Target, a PBP-family phospholipid-binding protein from Haladaptatus: MTNFTTPAFEEGNRIPREFTCEGQNVSPPLEIESVPDEVNSLAIIVDDPDAPSGTFTHWVIWDIPPDTTRIPRGVPGMEIVADLDGAKQGENDAGELGYLGPCPPVGDGPHTYRFTLYLLEREPRLGAGATKEALLDATGGILFEQTRFTGEFSRG

Starting binder, a nanobody (VHH): QVQLVESGGGLVQPGGSLRLSCAASGFLSRFPFATWVRQAPGKGPEWIATITIWGSTEYADSTKGRFTISRDNAKNTLYLQMTSLKPEDTALYYCARAKNVYSSDGDFDYRGPGTQVTVSS

Predicted structure:
Amino acid sequence: MTNFTTPAFEEGNRIPREFTCEGQNVSPPLEIESVPDEVNSLAIIVDDPDAPSGTFTHWVIWDIPPDTTRIPRGVPGMEIVADLDGAKQGENDAGELGYLGPCPPVGDGPHTYRFTLYLLEREPRLGAGATKEALLDATGGILFEQTRFTGEFSRG
Amino acid sequence: QVQLVESGGGLVQPGGSLRLSCAASGFLSRFPFATWVRQAPGKGPEWIATITIWGSTEYADSTKGRFTISRDNAKNTLYLQMTSLKPEDTALYYCARAKNVYSSDGDFDYRGPGTQVTVSS
């Protein structure tokens, strides 16, 4: 069974400020264990289903090698991530490449942020800069399994 | 590629009001953090206010209740309405596309050249 976690916080707990708009606004470190042999590519989507205008996509990254066990904090907002063997990043819903941290409205209460790992049988045929929708469409027929963890964040 | 140009500064008496404008050449609606910052002579930059792409606003304690940030996405313009101005508000005010809510240390994607506000008798 594949484990997808972060050392930065426990499942369902508060996301530390450094990974949010109230701090450095960088991606948290991630850990991946026990990826099945059938899996030949990994993808991650971070989103907020509680956003006022519908689900807001905070991060889209794919072509992560299946033997990846750690993704360091602060993945740079570039189309191609050399330190992850050429993993590709897409646009979040702010129209920027890479990770944009939680920033729920002040006083709205906590939002739940979903960190979803997609275990793929092969690399999707998808150029860097694509959207979450394009990535999900490209996973049709190659998705082996998915798993997720959540964190919460509130302001004020 | 994105240009920001502030206007609306000037000389004002204590207790007065000013409205600053920031015209953007890019899509202001796509700024995750649209921010006003000020810098008084001989001082470091001071964060004043931010409006996020999600519409929420935050204010520095020094100006909370007196200043209001807003934006008009159709006109691609960011505003800072200032009231009850004090001599301590004298500074160069500039707008920026920031990387987070409280950016004041030059951690900006883009910034404007600023507009001078002088509060003096």
């Amino acid at each position: 069974m594949t484990n997808f976690t972060t050392p930065a916080f426990e499942e369902g707990n508060r996301i530390p400020r450094e990974f949010t708009c109230e701090g450095q606004n960088v991606s948290p470190p991630l850990e991946i264990e026990s990826v099945p042999d059938e899996v030949n590519s990994l993808a991650i989507i971070v989103d907020d289903p509680d956003a006022p205008s519908g689900t807001f996509t905070h991060w889209v990254i794919w072509d992560i090698p299946p033997d990846t066990t750690r993704i360091p904090r602060g993945v740079p907002g570039m189309e191609i991530v050399a330190d992850l063997d050429g993993a590709k990043q897409g646009e979040n819903d702010a129209g920027e490449l890479g990770y944009l941290g939680p920033c729920p409205p002040v006083g709205d209460g906590p939002h739940t942020y979903r960190f979803t790992l997609y275990l793929l049988e092969r690399e999707p045929r998808l150029g860097a800069g694509a959207t979450k929708e394009a990535l999900l469409d490209a996973t049709g027929g190659i998705l082996f399994e998915q798993t997720r963890f959540t964190g919460e964040f509130s302001r004020g | 590629q994105v240009q920001l140009v502030e206007s609306g500064g000037g000389l004002v008496q204590p207790g007065g009001s000013l409205r600053l404008s920031c015209a953007a050449s890019g899509f202001l609606s796509r700024f995750p953090f649209a921010t006003w910052v000020r810098q008084a002579p001989g001082k470091g930059p001071e964060w004043i206010a931010t409006i996020t792409i999600w519409g929420s606003t935050e204010y520095a304690d020094s100006t909370k209740g007196r200043f209001t940030i807003s934006r008009d996405n159709a006109k691609n313009t960011l505003y800072l309405q200032m009231t009850s101005l004090k001599p301590e508000d004298t500074a160069l005010y500039y707008c920026a596309r920031a990387k987070n809510v409280y950016s004041s240390d030059g951690d900006f994607d883009y910034r404007g050249p600023g507009t001078q506000v002088t509060v003096s008798s």

The site on the target consists mostly of loops: C21 to V26, E91, A94 to E96, L100, C103, P105, V106 and R155, joined by F56 on a strand. Numbering runs sequentially along each chain, without an antibody scheme. None of these binders has been made or tested, so structures and binding effects alike are predictions. Each round mutates the best design so far and is compared with it.

## Round 1: D107Y

Problem: The starting nanobody has no reliable placement on the target, so D107 in CDR3 has no defined partner. Is there any binding benefit from D107Y?

Solution: Yes, a predicted benefit, and the mutation is kept. Y107 only grazes target Q24, which hardly explains the gain. Shedding a negative charge near an acidic site may help.

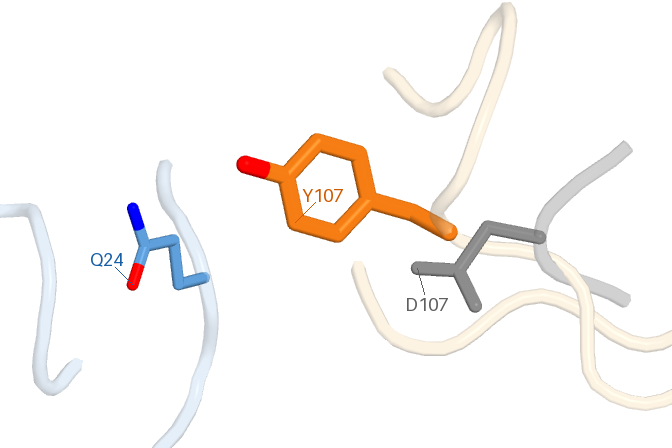
D107Y beside target Q24, with the old side chain gray, the new one orange and the target blue. The close-ups each come from a single predicted structure, whose polar contacts are dashed; only those that persist from model to model count as bonds in the text.

## Round 2: V101W

Problem: V101 in CDR3 rests against target C21, and their backbones share a hydrogen bond. How would you describe the impact of V101W on binding?

Solution: Strongly negative, the prediction says, so valine stays. The binder no longer settles into a clear position. Tryptophan is probably too bulky where the backbones come so close.

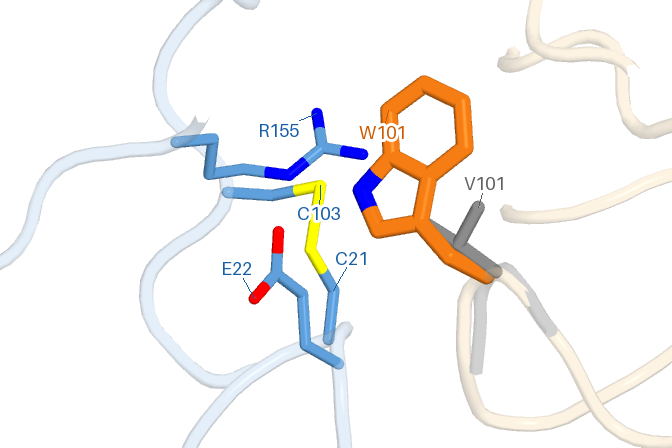
V101W laid onto the earlier pose, with target C21, E22, C103 and R155.

## Round 3: W54A

Problem: W54 in CDR2 lies against target F56, L100 and C103. Is it true that W54A would leave binding unaffected?

Solution: No, predicted binding drops sharply, and the mutation is discarded. No dependable pose remains. Removing the large ring, with nothing to take its place, probably leaves this hydrophobic patch poorly covered.

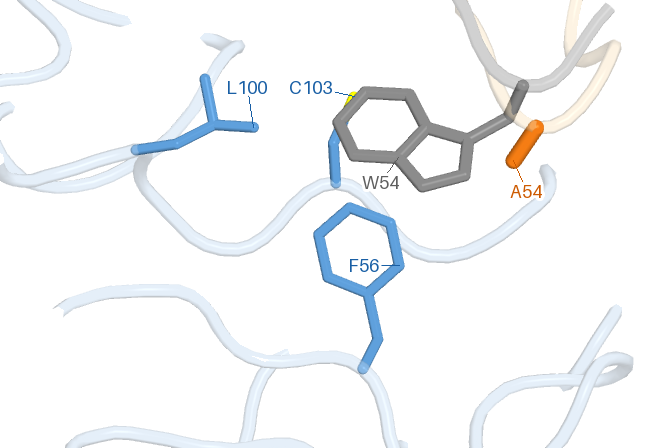
W54A with target F56, L100 and C103.

## Round 4: R97S, Y102P, Y107N

Problem: In CDR3, R97 forms a salt bridge with target E96, Y102 leans on target E22, and Y107 grazes target Q24. Do R97S, Y102P and Y107N leave affinity intact?

Solution: No, predicted affinity drops, and none is kept. The binder's placement becomes uncertain. Losing the charge pair or constraining the loop with proline could be responsible, but the effects cannot be separated.

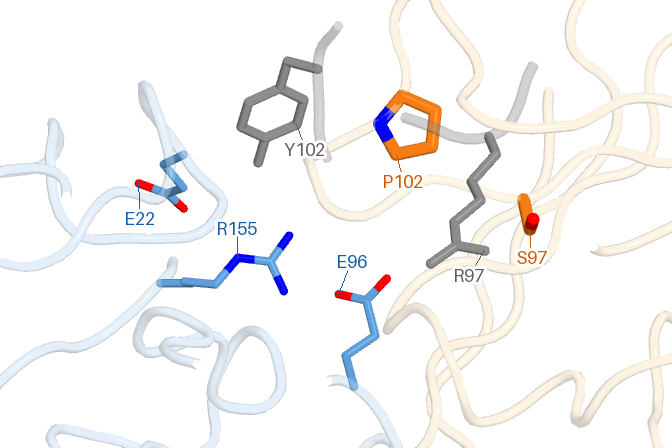
Y102P and R97S with target E22, E96 and R155.

## Round 5: P32A, I53F, W54D

Problem: P32 in CDR1 contacts target E96 and L100. In CDR2, I53 meets target A94, and W54 covers the hydrophobic patch. Is this binder improved by P32A, I53F and W54D?

Solution: It appears so: predicted binding rises, and all three carry forward. A32 touches target E96 and hydrogen-bonds to it through its own backbone. F53 spans target F56, A94, L100 and C103, while D54 just brushes target P105. Phenylalanine seems to take over the tryptophan's job, though this round isolates no single mutation.

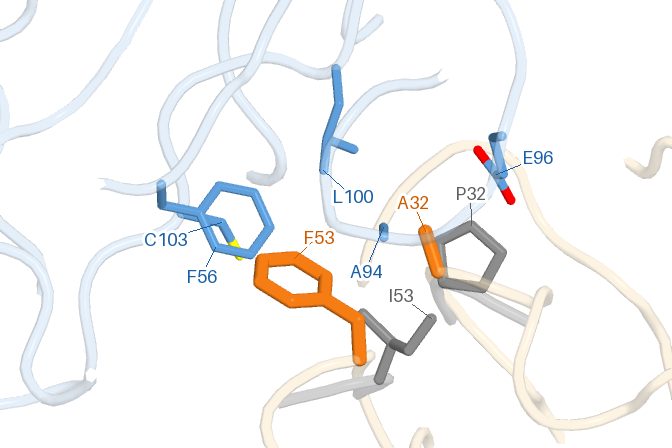
I53F and P32A with target F56, A94, E96, L100 and C103.

## Round 6: A32P, F53L, D54W

Problem: A32 hydrogen-bonds to target E96, F53 covers the patch, and D54 brushes target P105. Is there any binding benefit from A32P, F53L and D54W?

Solution: None. The set is a large predicted liability and is dropped. L53 reaches only target F56 and A94, and W54 returns to the patch. P32 contacts target E96 and L100 but lacks the backbone NH to donate a hydrogen bond. Binder R30 loses its bond to the target's G95 backbone. These losses may outweigh a new hydrogen bond from binder S56 to target R155.

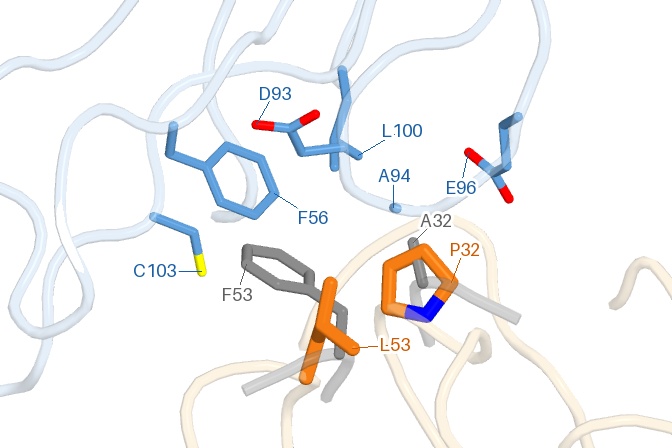
F53L and A32P with target F56, A94, E96, L100 and C103.

## Round 7: E58D, R97N, V101I

Problem: E58 in CDR2 forms a salt bridge with target R155, R97 forms one with target E96, and V101 sits against target C21. How would you describe the impact of E58D, R97N and V101I?

Solution: Negative for predicted binding, so they are set aside. D58 keeps its bridge, and I101 keeps valine's contacts while adding target C103. N97 scarcely reaches target E96, and binder A32 loses its packing there. The broken salt bridge is a plausible cause.

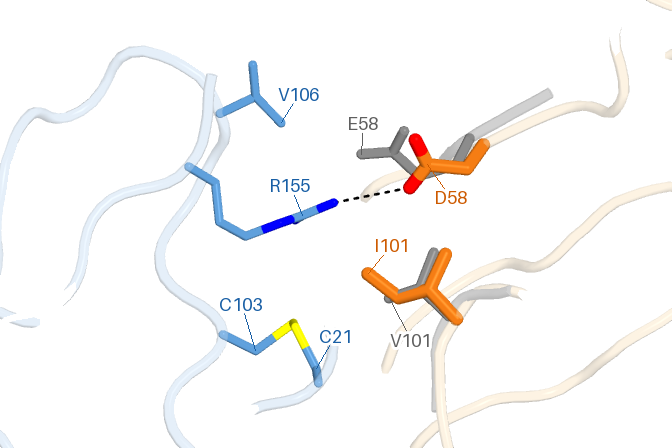
V101I and E58D with target C21, C103, V106 and R155.

## Round 8: F53L, D54Y, Y107D

Problem: F53 covers the patch, D54 skims target P105, and Y107 currently has no steady partner. Is it true that F53L, D54Y and Y107D would leave binding unaffected?

Solution: No, binding is predicted to fall steeply, and the best design so far stands. The variant finds no convincing pose. Undoing D107Y and removing the ring at 53 may both contribute.

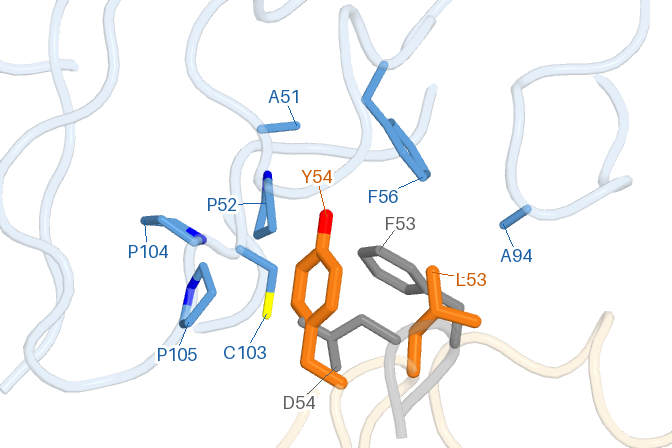
F53L and D54Y with target residues including F56, A94, C103 and P105.

## Round 9: R97K

Problem: R97 presses against target E96 and forms a salt bridge with it. Does R97K leave affinity intact?

Solution: Predicted affinity actually increases, and the mutation is kept. K97 retains the bridge without the packing, while binder Y107 now rests on target Q24 and hydrogen-bonds to its backbone. The slimmer cation may let CDR3 settle more comfortably.

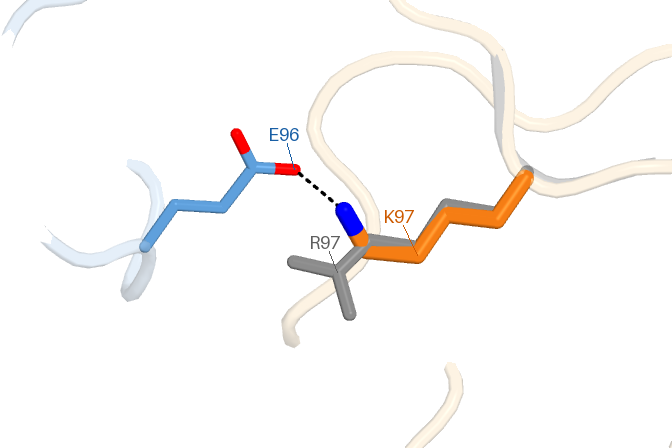
R97K with target E96.

## Round 10: F53I

Problem: F53 contacts target F56, A94, L100 and C103. Is this binder improved by F53I?

Solution: It appears not; modelled binding worsens greatly, so F53 stays. I53 reaches only target A94. Binder A32 gains contact with target L100, but hydrogen bonds from binder R30, A32 and Y102 disappear. This single change suggests that the ring both covers the patch and steadies the surrounding polar contacts.

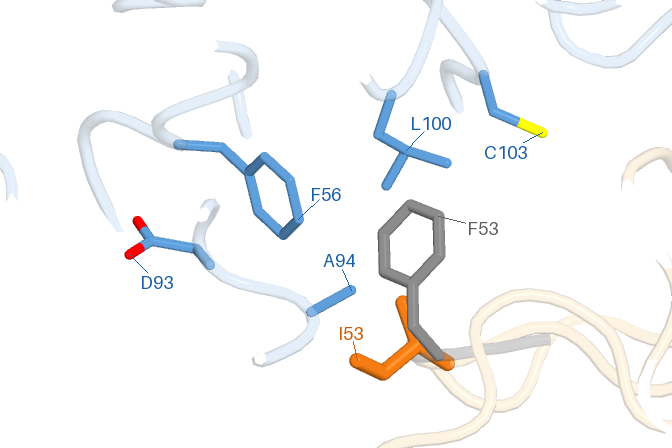
F53I with target F56, D93, A94, L100 and C103.

## Round 11: S29Y

Problem: S29 in CDR1 makes only glancing contact with target A94. Is there any binding benefit from S29Y?

Solution: None. It is a severe predicted liability, and serine stays. The binder loses its defined placement. So slight a contact does not explain this, though tyrosine might disturb the shape of CDR1.

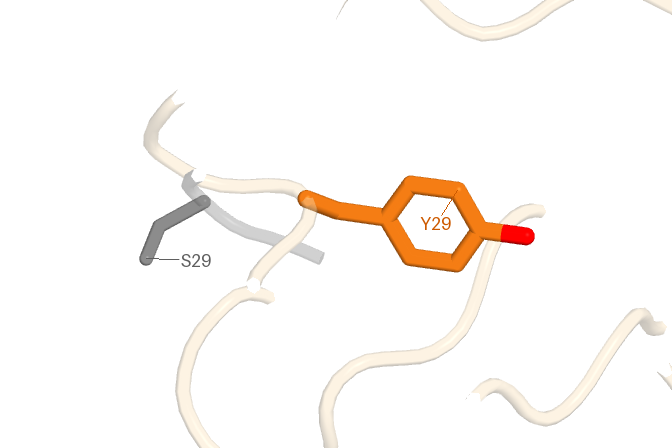
S29Y laid onto the earlier pose, with no target residue close enough to draw.

## Round 12: D54E

Problem: D54 lightly touches target P105. How would you describe the impact of D54E on binding?

Solution: Strongly negative by prediction, so aspartate remains. E54 packs against target P105, and binder R30 and A32 gain packing on target G95 and L100, respectively. However, binder Y102 loses its hydrogen bond to target R155, and Y107 lets go of target Q24. The extra methylene may nudge the binder enough to disengage these CDR3 contacts.

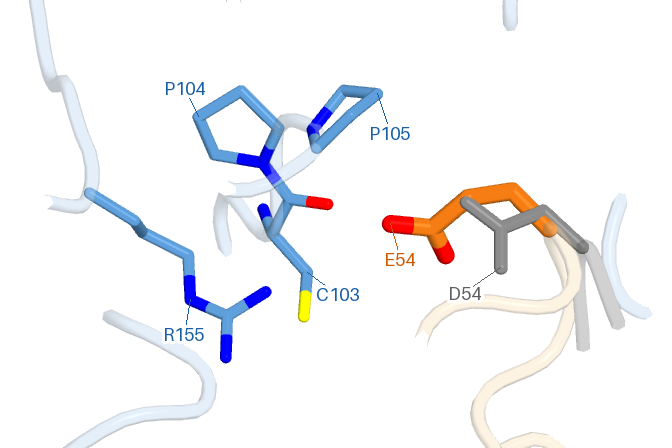
D54E with target C103, P104, P105 and R155.

## Round 13: A32P, F53L, Y107N

Problem: A32 hydrogen-bonds to target E96, F53 covers the patch, and Y107 holds target Q24. Do A32P, F53L and Y107N leave affinity intact?

Solution: No, computed affinity drops heavily, and all three are discarded. No trustworthy pose emerges. Removing a backbone donor and two aromatic rings probably weakens several parts of the interface at once.

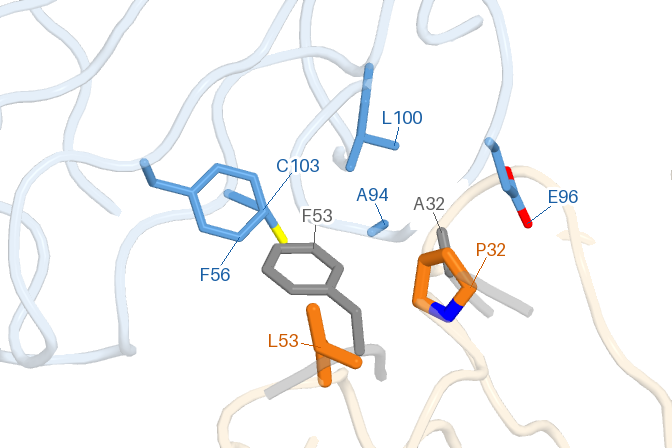
F53L and A32P with target F56, A94, E96, L100 and C103.

## Round 14: N100H

Problem: Binder N100 in CDR3 hydrogen-bonds to the backbone of target G23. Is this binder improved by N100H?

Solution: It appears not; predicted binding worsens, and asparagine stays. H100 keeps the bond and packs against target C21 and G23, and binder R30 gains packing on target G95. Yet Y107 loses its hold on target Q24, perhaps because the ring shifts CDR3.

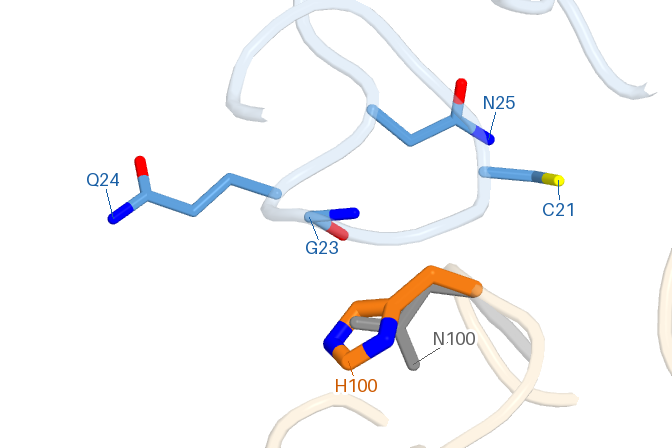
N100H with target C21, G23, Q24 and N25.

## Round 15: E58A, K97Y, Y107K

Problem: E58 pairs with target R155, K97 with target E96, and Y107 with target Q24. Is there any binding benefit from E58A, K97Y and Y107K?

Solution: None. Together they are a major predicted liability and are not kept. The binder cannot be placed reliably, plausibly because neither of these salt bridges can form.

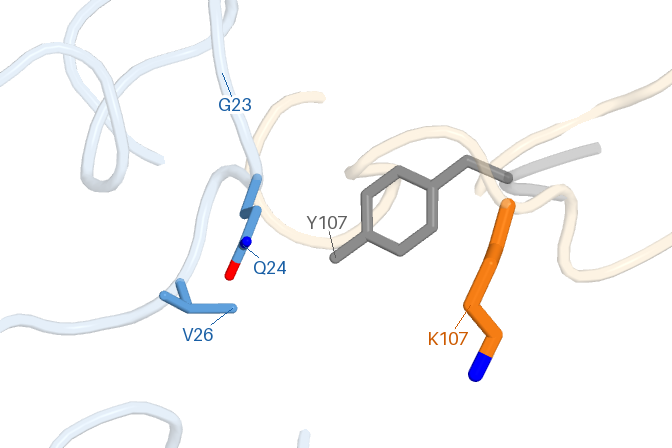
Y107K laid onto the earlier pose, with target G23, Q24 and V26.

## Round 16: A32H

Problem: The backbone of A32 hydrogen-bonds to target E96. How would you describe the impact of A32H on binding?

Solution: It is expected to be very negative, so alanine stays. The pose becomes unresolved. Histidine probably needs more room than this close backbone approach allows.

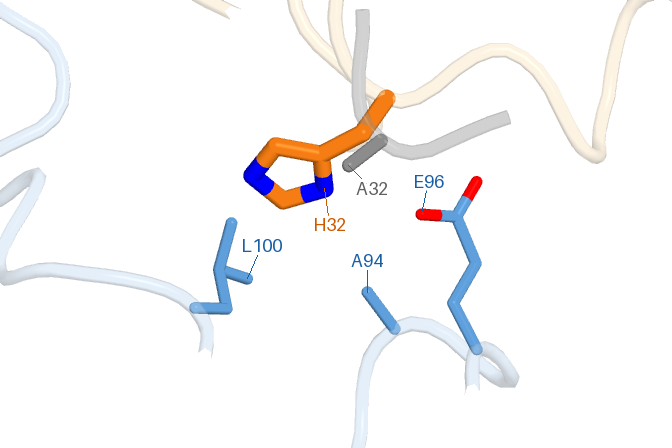
A32H with target A94, E96 and L100.

## What this target wants

The best design overall: QVQLVESGGGLVQPGGSLRLSCAASGFLSRFAFATWVRQAPGKGPEWIATITFDGSTEYADSTKGRFTISRDNAKNTLYLQMTSLKPEDTALYYCAKAKNVYSSDGYFDYRGPGTQVTVSS

It carries P32A, I53F, W54D, R97K and D107Y, has a confidently modelled interface, and is predicted to bind far better than the start.

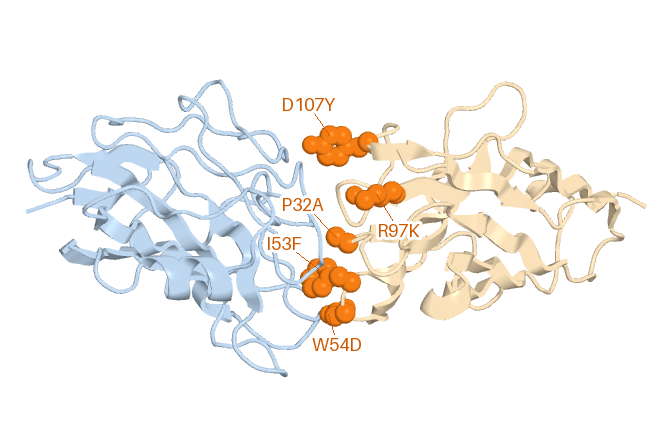
The whole final complex, with the target pale blue, the binder pale orange and the mutated side chains as orange spheres.

The predictions favor an aromatic center: binder F53 on target F56, A94, L100 and C103, beside binder F33 on target C21, L100 and C103. Around it they favor complementary charges, with binder R30, E58 and K97 meeting target E91, R155 and E96, respectively. At 97, lysine is preferred to arginine.

Along the target's C21 to N25 loop, the favored design makes hydrogen bonds through binder K99, N100, V101 and Y107, while Y102 links target E22 and R155. Binder R30, F33 and K99 are never mutated, so their roles rest on modelled contacts alone.

The predictions also favor compact side chains at binder S29, A32, N100 and V101, and a short aspartate at 54 once F53 covers the patch. They argue against large rings at 29, 32, 100 and 101, an aliphatic residue at 53, glutamate at 54, and combinations that remove salt bridges. Extra packing brings no predicted gain here when it costs established polar contacts.